User: The target is an antibiotic biosynthesis monooxygenase from Alphaproteobacteria.

Target sequence: MIIVNGKIETGTAEDIERVSAALRARMERTRQEPGCIDYSFAIEVGAPNVMHVLEKWESEDALNTHLQVPDEAFSQAIATANVKSASIIAYTATGERVLR

Starting nanobody, numbered sequentially along the chain: QVQLQESGGGLVQAGGSLRLSCAASERKVILGQVGWFRQAPGREREFLAQIDIGYGIPYYAESVKDRTTISRDNAKNTVYLEMNNLNADDTGIYFCAATRSGVSLEDGVADYWGQGTQVTVSS

Backbone model:
């Protein structure tokens, strides 16, 4: 199981708002892909120019297949977001435990 | 082992444009960030741009942001750098660099480096 965690900082909150339709479309489409367990963008409370990315994939092969899916519309949109920094990291998880 | 191969360097006239390619050798290795640096003679290596492979999020050095585009084609396992309005200060060796993680390349720390390609801007 693969967990992807990201933190993306834009210049302003309006930069994220400008691309919000593209973010929603990406989430809706990606959630239908084989092996996608979770795929979300979230705004950080108190920092509206910061968003977090959470992805969960059944396997590395599922993630690799996803990375080969063309999405030029999303790439063009995100290029307008004035991203100042981005850290997006994949982790291999060997198990999970329900805490509640 | 990932090997990065730069191409597209050479002699360019001032005011012209360059388009560089960086092809990665392994299709099954997940790269997080791929980016470009350059090194002018007698100067330190300078970060130019990077792109996140998963989302296609570009990030540019402020000094070149207005005339530079980074893009990716995951099907070809290739990243491109396009820079317009070149001048003599753009002469140097251009390096492709990559990480397996999504950590930024801006600090000059990378898992993989290409050999570099020479770009020479003539007046």
């Amino acid at each position: 199981m693969i967990i992807v965690n990201g933190k993306i900082e834009t210049g302003t909150a309006e930069d994220i708002e400008r691309v919000s339709a593209a973010l929603r479309a990406r989430m809706e489409r990606t959630r239908q892909e084989p092996g996608c367990i979770d795929y979300s963008f979230a705004i950080e409370v108190g920092a509206p120019n910061v968003m977090h990315v959470l992805e969960k994939w059944e396997s590395e092969d599922a993630l690799n297949t996803h990375l080969q899916v063309p999405d030029e519309a999303f790439s063009q949109a995100i290029a307008t977001a004035n991203v100042k920094s981005a850290s997006i990291i994949a982790y291999t998880a060997t198990g999970e435990r329900v805490l509640r | 082992q990932v090997q990065l191969q730069e191409s597209g360097g050479g002699l360019v006239q001032a005011g012209g444009s360059l388009r560089l390619s960086c092809a990665a050798s392994e299709r099954k290795v997940i790269l997080g960030q791929v980016g470009w640096f350059r090194q002018a003679p007698g100067r330190e290596r300078e970060f130019l741009a990077q792109i996140d492979i998963g989302y296609g999020i570009p990030y540019y050095a402020e000094s070149v942001k207005d005339r530079t585009t980074i893009s990716r084609d995951n099907a070809k396992n290739t990243v491109y750098l396009e820079m317009n309005n070149l001048n003599a200060d753009d002469t140097g060796i251009y390096f492709c660099a990559a990480t397996r993680s999504g950590v930024s390349l801006e600090d000059g720390v990378a898992d993989y480096w290409g050999q570099g390609t020479q770009v020479t801007v003539s007046s």

Reply: Every structure and effect here is a prediction, with no binding measurements behind it.

User: The first design changes the binder's R to L at position 27 (CDR1), Y to W at 55 (CDR2) and S to L at 101 (CDR3). Y55 sits against the target's Y39, F41, V53, F74 and I88 and hydrogen-bonds to its E55. R27 and S101 only graze target Q68 and I88, respectively. What happens?

Reply: The predicted effect is negative, with no reliable binding pose. Tryptophan may be too bulky for tyrosine's place, though any of these substitutions could contribute.

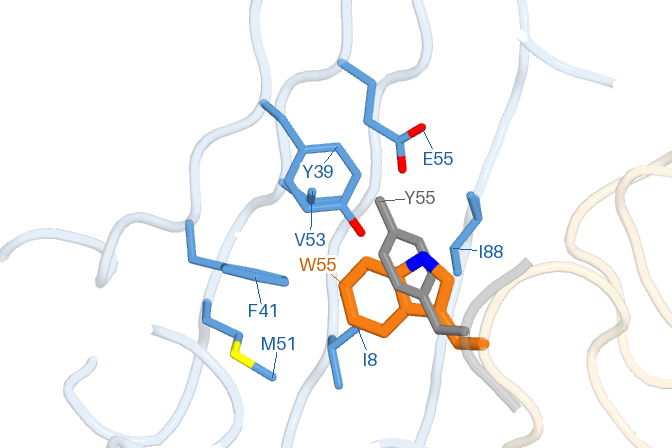
Y to W at position 55 near target Y39, F41 and E55, with the old side chain gray, the new one orange and target residues blue. Throughout, dashed lines are the polar contacts of just the one model drawn; the discussion ignores those that don't recur across predictions.

User: What about Y to H at 55, Y to R at 59 and V to W at 103? Y59 rests on the target's K84, and V103 brushes its I89.

Reply: The predicted effect is strongly negative, and the pose is uncertain. Histidine offers less nonpolar surface, and arginine might be repelled by target K84.

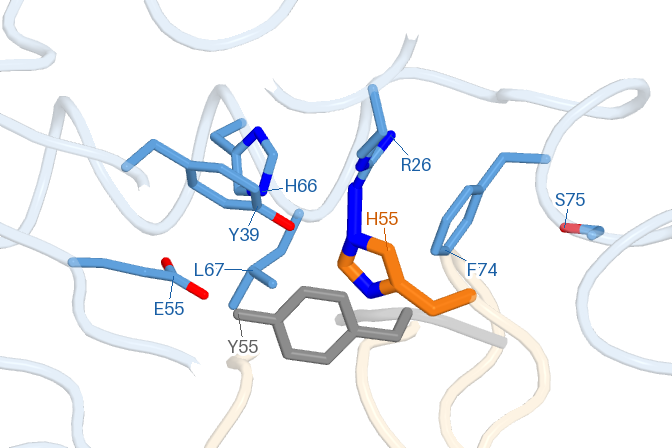
Y to H at position 55, with target R26, Y39, E55 and F74.

User: Next come R to K at 27, Y to S at 59 and G to D at 102. R27 and Y59 lie by target Q68 and K84, while G102 forms a backbone-to-backbone hydrogen bond with target I88.

Reply: A large negative effect is predicted, without a dependable pose. Aspartate may crowd the backbone pairing with that target strand.

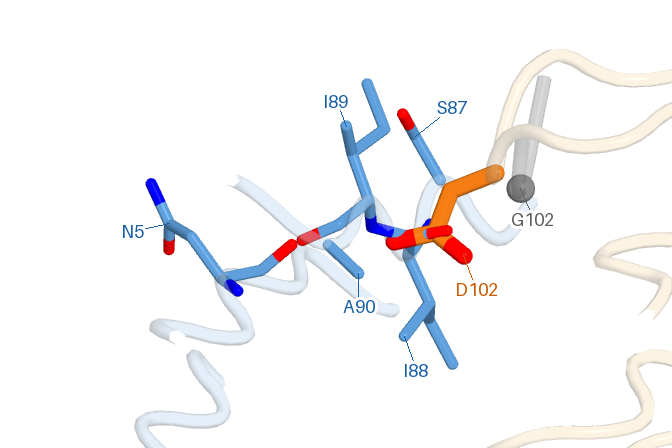
G to D at position 102, overlaid on the earlier pose, with target S87, I88 and I89.

User: Within CDR2, how about G to L at 54, Y to R at 55 and I to P at 57? G54's backbone hydrogen-bonds to target R26, Y55 occupies its aromatic patch, and I57 meets target I8, I78 and V83.

Reply: The prediction is negative, and no pose is convincing. Arginine brings charge to a largely nonpolar site, and proline could distort the loop. The starting nanobody remains the running best.

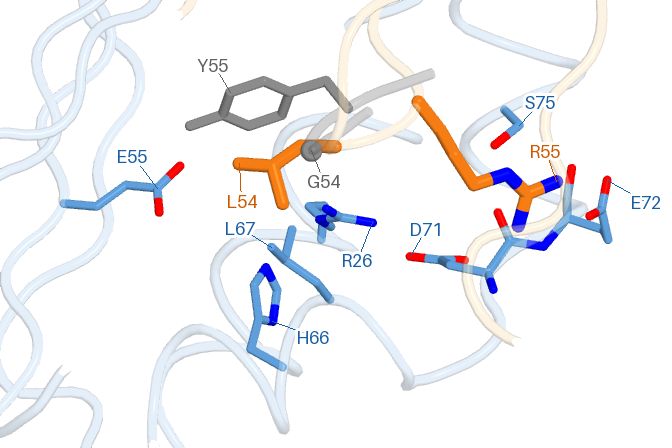
Y to R at position 55 and G to L at 54, overlaid on the earlier pose, with target R26, E55 and L67.

User: Consider G to L at 32 and Q to E at 33 in CDR1, with G to S at 56. G32 has no steady contact, Q33 grazes target A86, and G56 skims target S75 and I78.

Reply: The predicted effect is strongly positive, and all these substitutions carry forward as the running best. S56 nestles against the target's helical S75 and hydrogen-bonds to it, L32 brushes target L67, and E33 makes no lasting contact. The pose shifts: binder R27 gains a backbone hydrogen bond to target Q68 and binder I53 meets L67, while binder I30 leaves E60, L63 and L67. Serine's hydroxyl plausibly anchors the loop, but its share is not isolated.

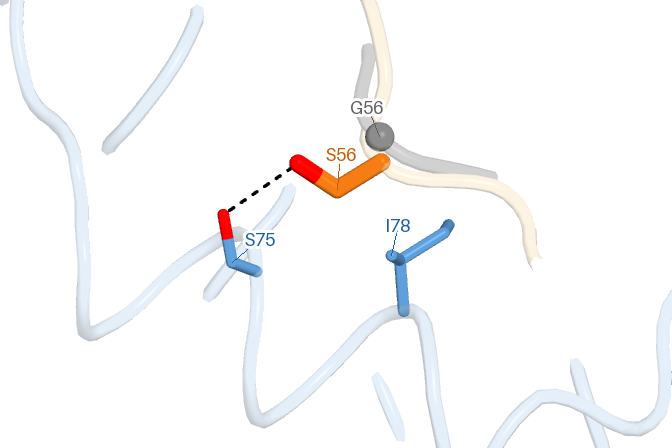
G to S at position 56, with target S75 and I78.

User: From there, what of R to Q at 27, I to F at 53 and Y to F at 55? R27 and I53 hold those new contacts, and Y55 still bonds to target E55.

Reply: The effect is predicted to be strongly negative, with no trustworthy pose. Phenylalanine lacks the hydroxyl that target E55 accepts, which may be part of the cost.

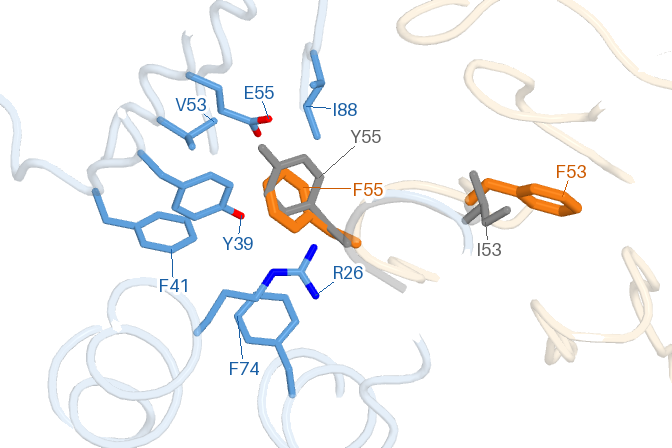
Y to F at position 55 and I to F at 53, with target F41, V53, E55 and F74.

User: Another design has L to F at 32, Y to K at 55 and I to R at 57. L32 grazes target L67, Y55 sits by F41 and F74, and I57 leans on V83.

Reply: Its predicted effect is strongly negative, and its placement is unresolved. Positive charges probably suit these hydrophobic surfaces poorly, even with target E55 nearby.

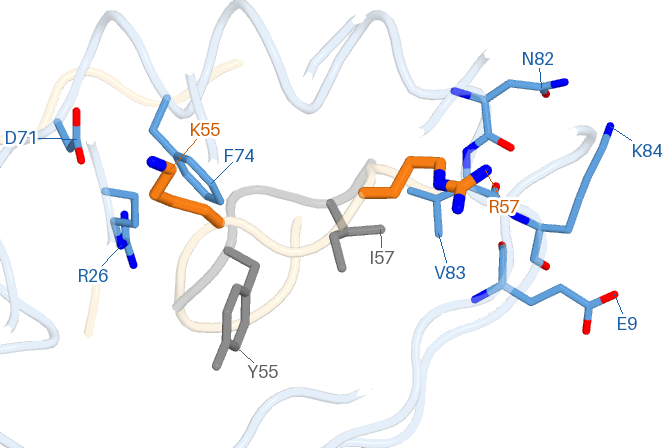
Y to K at position 55 and I to R at 57, overlaid on the earlier pose, with target F74, V83 and K84.

User: And L to M at 32, Y to F at 55 and S to G at 56? L32 is near target L67, while the hydroxyl-bearing Y55 and S56 bond to target E55 and S75.

Reply: The model gives a large negative effect. F55 keeps the nonpolar contacts, but both hydrogen bonds vanish, and M32 merely brushes target I88. The binder shifts, gaining contacts with target E60 and I88 but giving up others with N64, L67 and Q68. Ring packing alone seems insufficient.

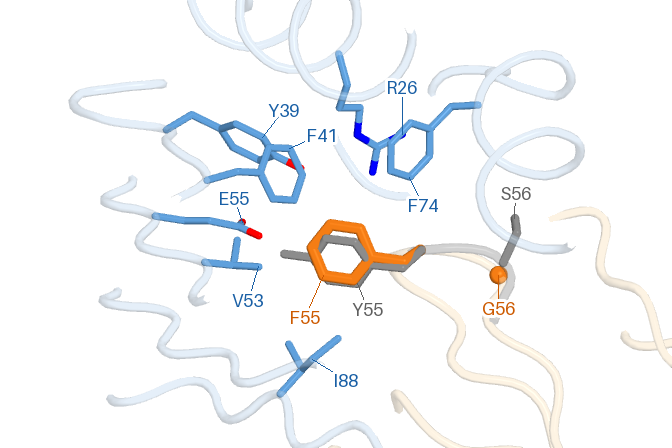
Y to F at position 55 and S to G at 56, with target F41, E55 and F74.

User: What about I to F at 30, L to R at 32 and I to F at 53? These face a target helix, I30 at N64 and Q68, the others at L67.

Reply: This is strongly negative in the prediction. F30 meets target L67 and Q68, R32 hydrogen-bonds to N64, and F53 reaches Q68 and P70. However, the pose moves, and binder Y55 trades target F41 and V53 for L67. The larger side chains may lever the tyrosine out of place.

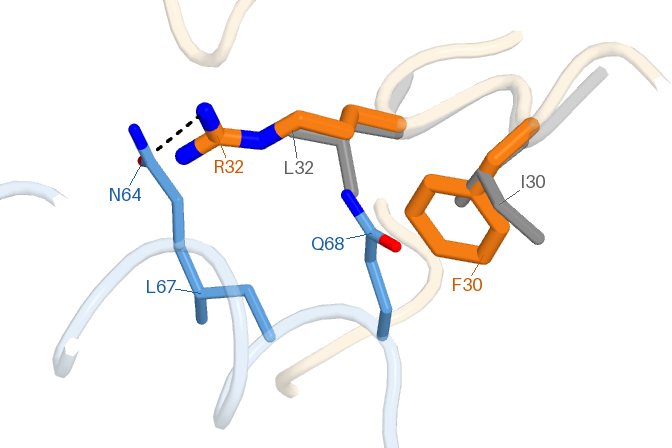
I to F at position 30 and L to R at 32, with the old binder overlaid on the new pose, beside target N64, L67 and Q68.

User: Now take R to S at 27, I to N at 53 and G to W at 54. The old residues contact target Q68, L67 and R26, respectively.

Reply: The predicted effect is negative. W54 keeps the backbone bond and adds contacts with target V4, L63, L67 and I88, but S27 loses Q68 and N53 hardly reaches L67. Binder Y55 exchanges target F41 for I8. The added packing apparently fails to offset the losses.

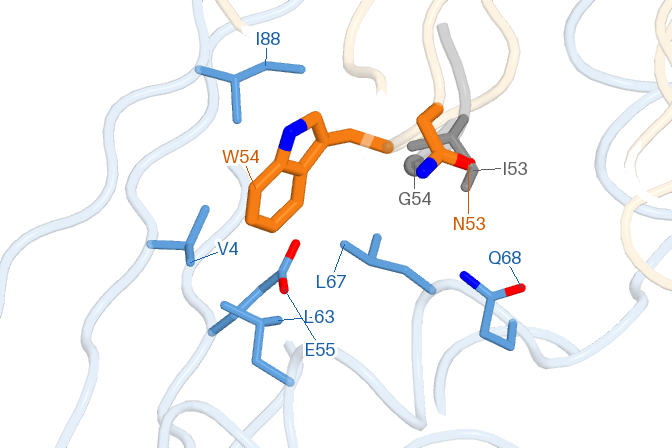
G to W at position 54 and I to N at 53, with target V4, L63, L67 and I88.

User: How do I to G at 30, G to L at 54 and Y to R at 55 fare? I30 lies against target N64 and Q68, G54 bonds to R26, and Y55 to E55.

Reply: A strongly negative effect is predicted, with no credible pose. Arginine could in principle pair with target E55, but probably cannot replace the ring's packing.

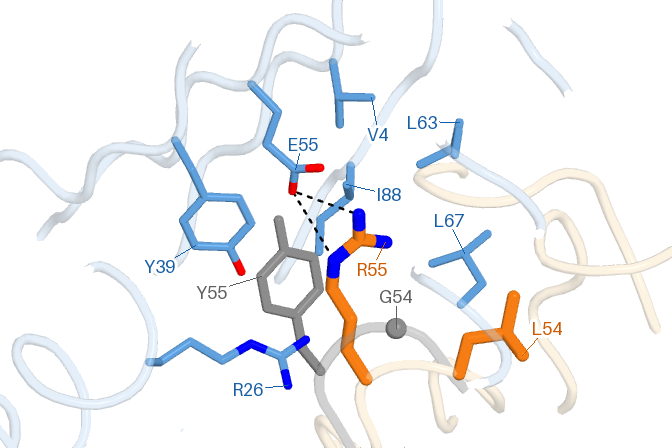
Y to R at position 55 and G to L at 54, with target R26, Y39, E55 and L67.

User: Suppose we have L to F at 32, I to L at 53 and Y to N at 55. L32 and I53 adjoin target L67, and Y55 spans F41, V53, F74 and I88.

Reply: The predicted effect is large and negative, and the pose is unsettled. Asparagine is likely too short and polar to fill that space.

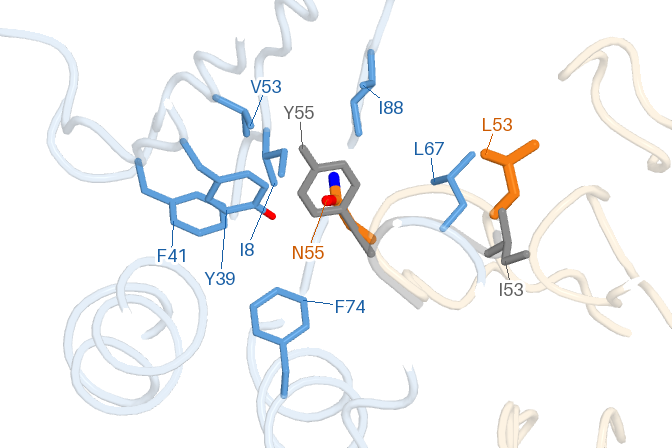
Y to N at position 55 and I to L at 53, overlaid on the earlier pose, with target F41, L67 and F74.

User: In CDR3, what about T to R at 99, R to K at 100 and S to D at 101? None steadily touches the target.

Reply: The predicted effect is positive, and these substitutions join the running best. The new residues make no steady target contacts either, so contacts do not explain the gain.

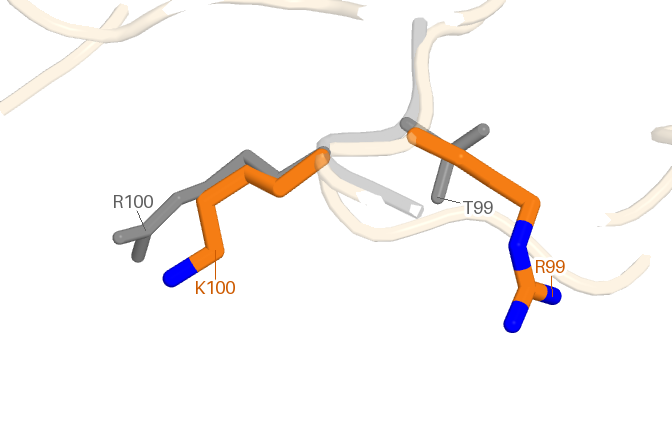
T to R at position 99 and R to K at 100, with no target residue close enough to draw.

User: On that background come S to G at 56, R to G at 99 and D to G at 107. Only S56 engages the target, at S75.

Reply: The prediction turns strongly negative. G56 loses the hydrogen bond and only skims target S75 and I78, while the other glycines make no steady contact. This again suggests serine matters, though a more flexible CDR3 could also hurt.

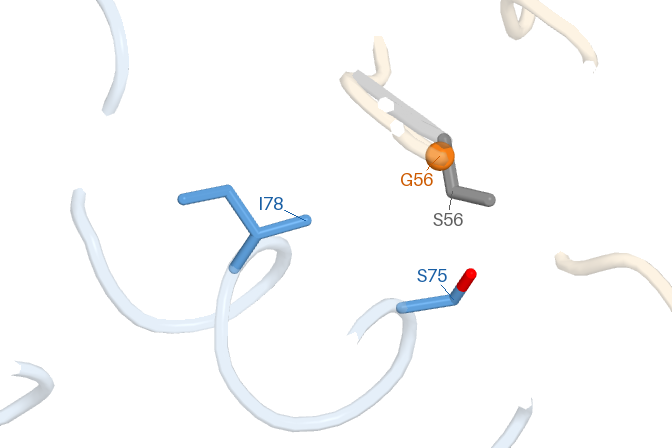
S to G at position 56, with target S75 and I78.

User: What of I to V at 30, G to N at 54 and Y to W at 55? I30 rests on target N64, while G54 and Y55 bond to R26 and E55.

Reply: Here the predicted effect is strongly negative. In a shifted pose, V30 meets target Q68 and W55 adds I8 and M51, but the bonds to R26 and E55 are gone. A bigger ring seems a poor trade for those polar anchors.

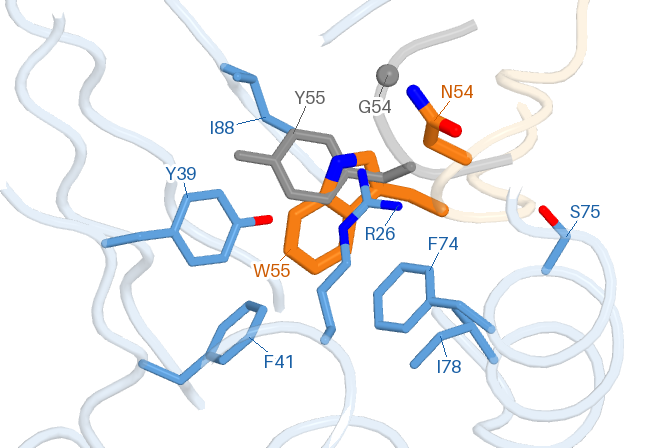
Y to W at position 55 and G to N at 54, with target R26, F41, F74 and I88.

User: And I to L at 30, I to D at 53 and G to V at 54? These currently contact target N64, L67 and R26, respectively.

Reply: That gives a negative predicted effect. L30 adds target L67 and Q68, and V54 keeps its backbone bond while meeting L67 and I88. But D53 scarcely contacts L67, and binder D73 nears the target's like-charged E72. Lost hydrophobic packing and repulsion may outweigh the gains.

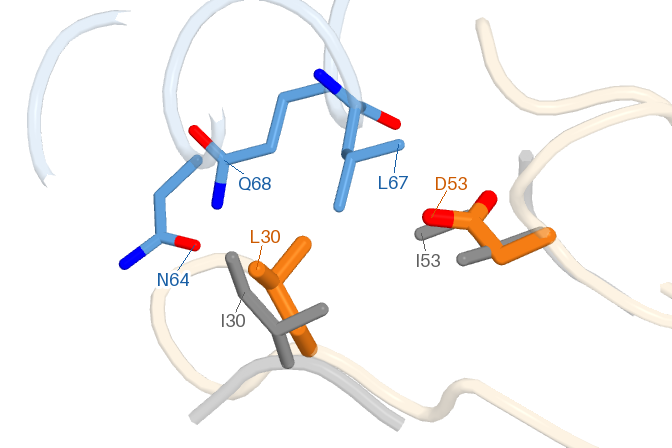
I to L at position 30 and I to D at 53, with target N64, L67 and Q68.

User: What about R to K at 27, I to L at 30 and Y to N at 55? Their present partners include target Q68, N64 and E55, respectively.

Reply: The effect is predicted to be strongly negative, with no reliable pose. The first two substitutions are conservative, making the lost tyrosine the likeliest cause.

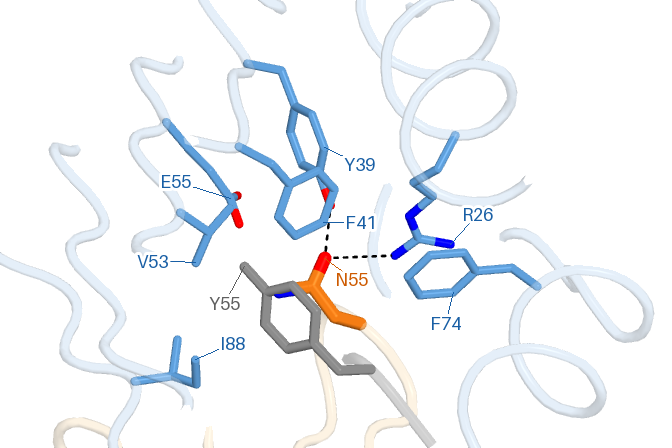
Y to N at position 55, with target F41, V53, E55 and F74.

User: Which design is best overall, and what does this target want?

Reply: The best carries L32, E33, S56, R99, K100 and D101. Its predicted effect relative to the start is strongly positive, and its modelled interface is moderately confident.

Final sequence: QVQLQESGGGLVQAGGSLRLSCAASERKVILLEVGWFRQAPGREREFLAQIDIGYSIPYYAESVKDRTTISRDNAKNTVYLEMNNLNADDTGIYFCAARKDGVSLEDGVADYWGQGTQVTVSS

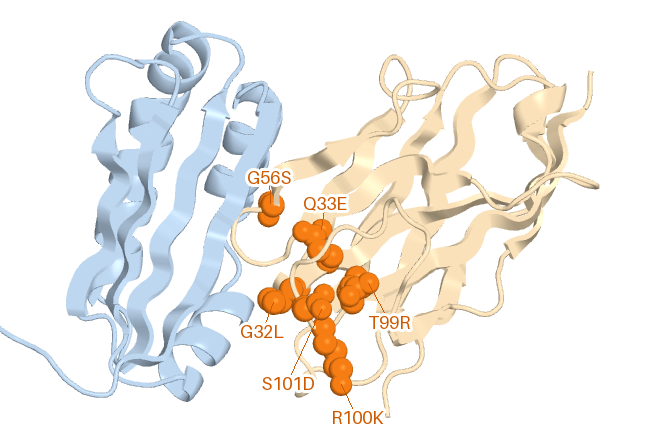
The final complex, with the target pale blue, the binder pale orange and side chains that differ from the start as orange spheres.

The predictions favor an interface centered on CDR2. Tyrosine at 55 supplies both a ring for the target's F41, V53, F74 and I88 and a hydroxyl for its E55. Serine at 56 bonds to target S75, and glycine at 54 offers its backbone to target R26. Isoleucines at 53 and 57 cover target L67 and the I8/V83 surface. At the edges, binder R27, I30 and N74 meet target Q68, N64 and P70.

The predictions disfavor replacing Y55, returning 56 to glycine, enlarging 54, and placing polar or charged side chains at 53 or 57. Since substitutions always come in groups, these preferences are inferences, but extra packing repeatedly fails to make up for disturbing the existing contacts.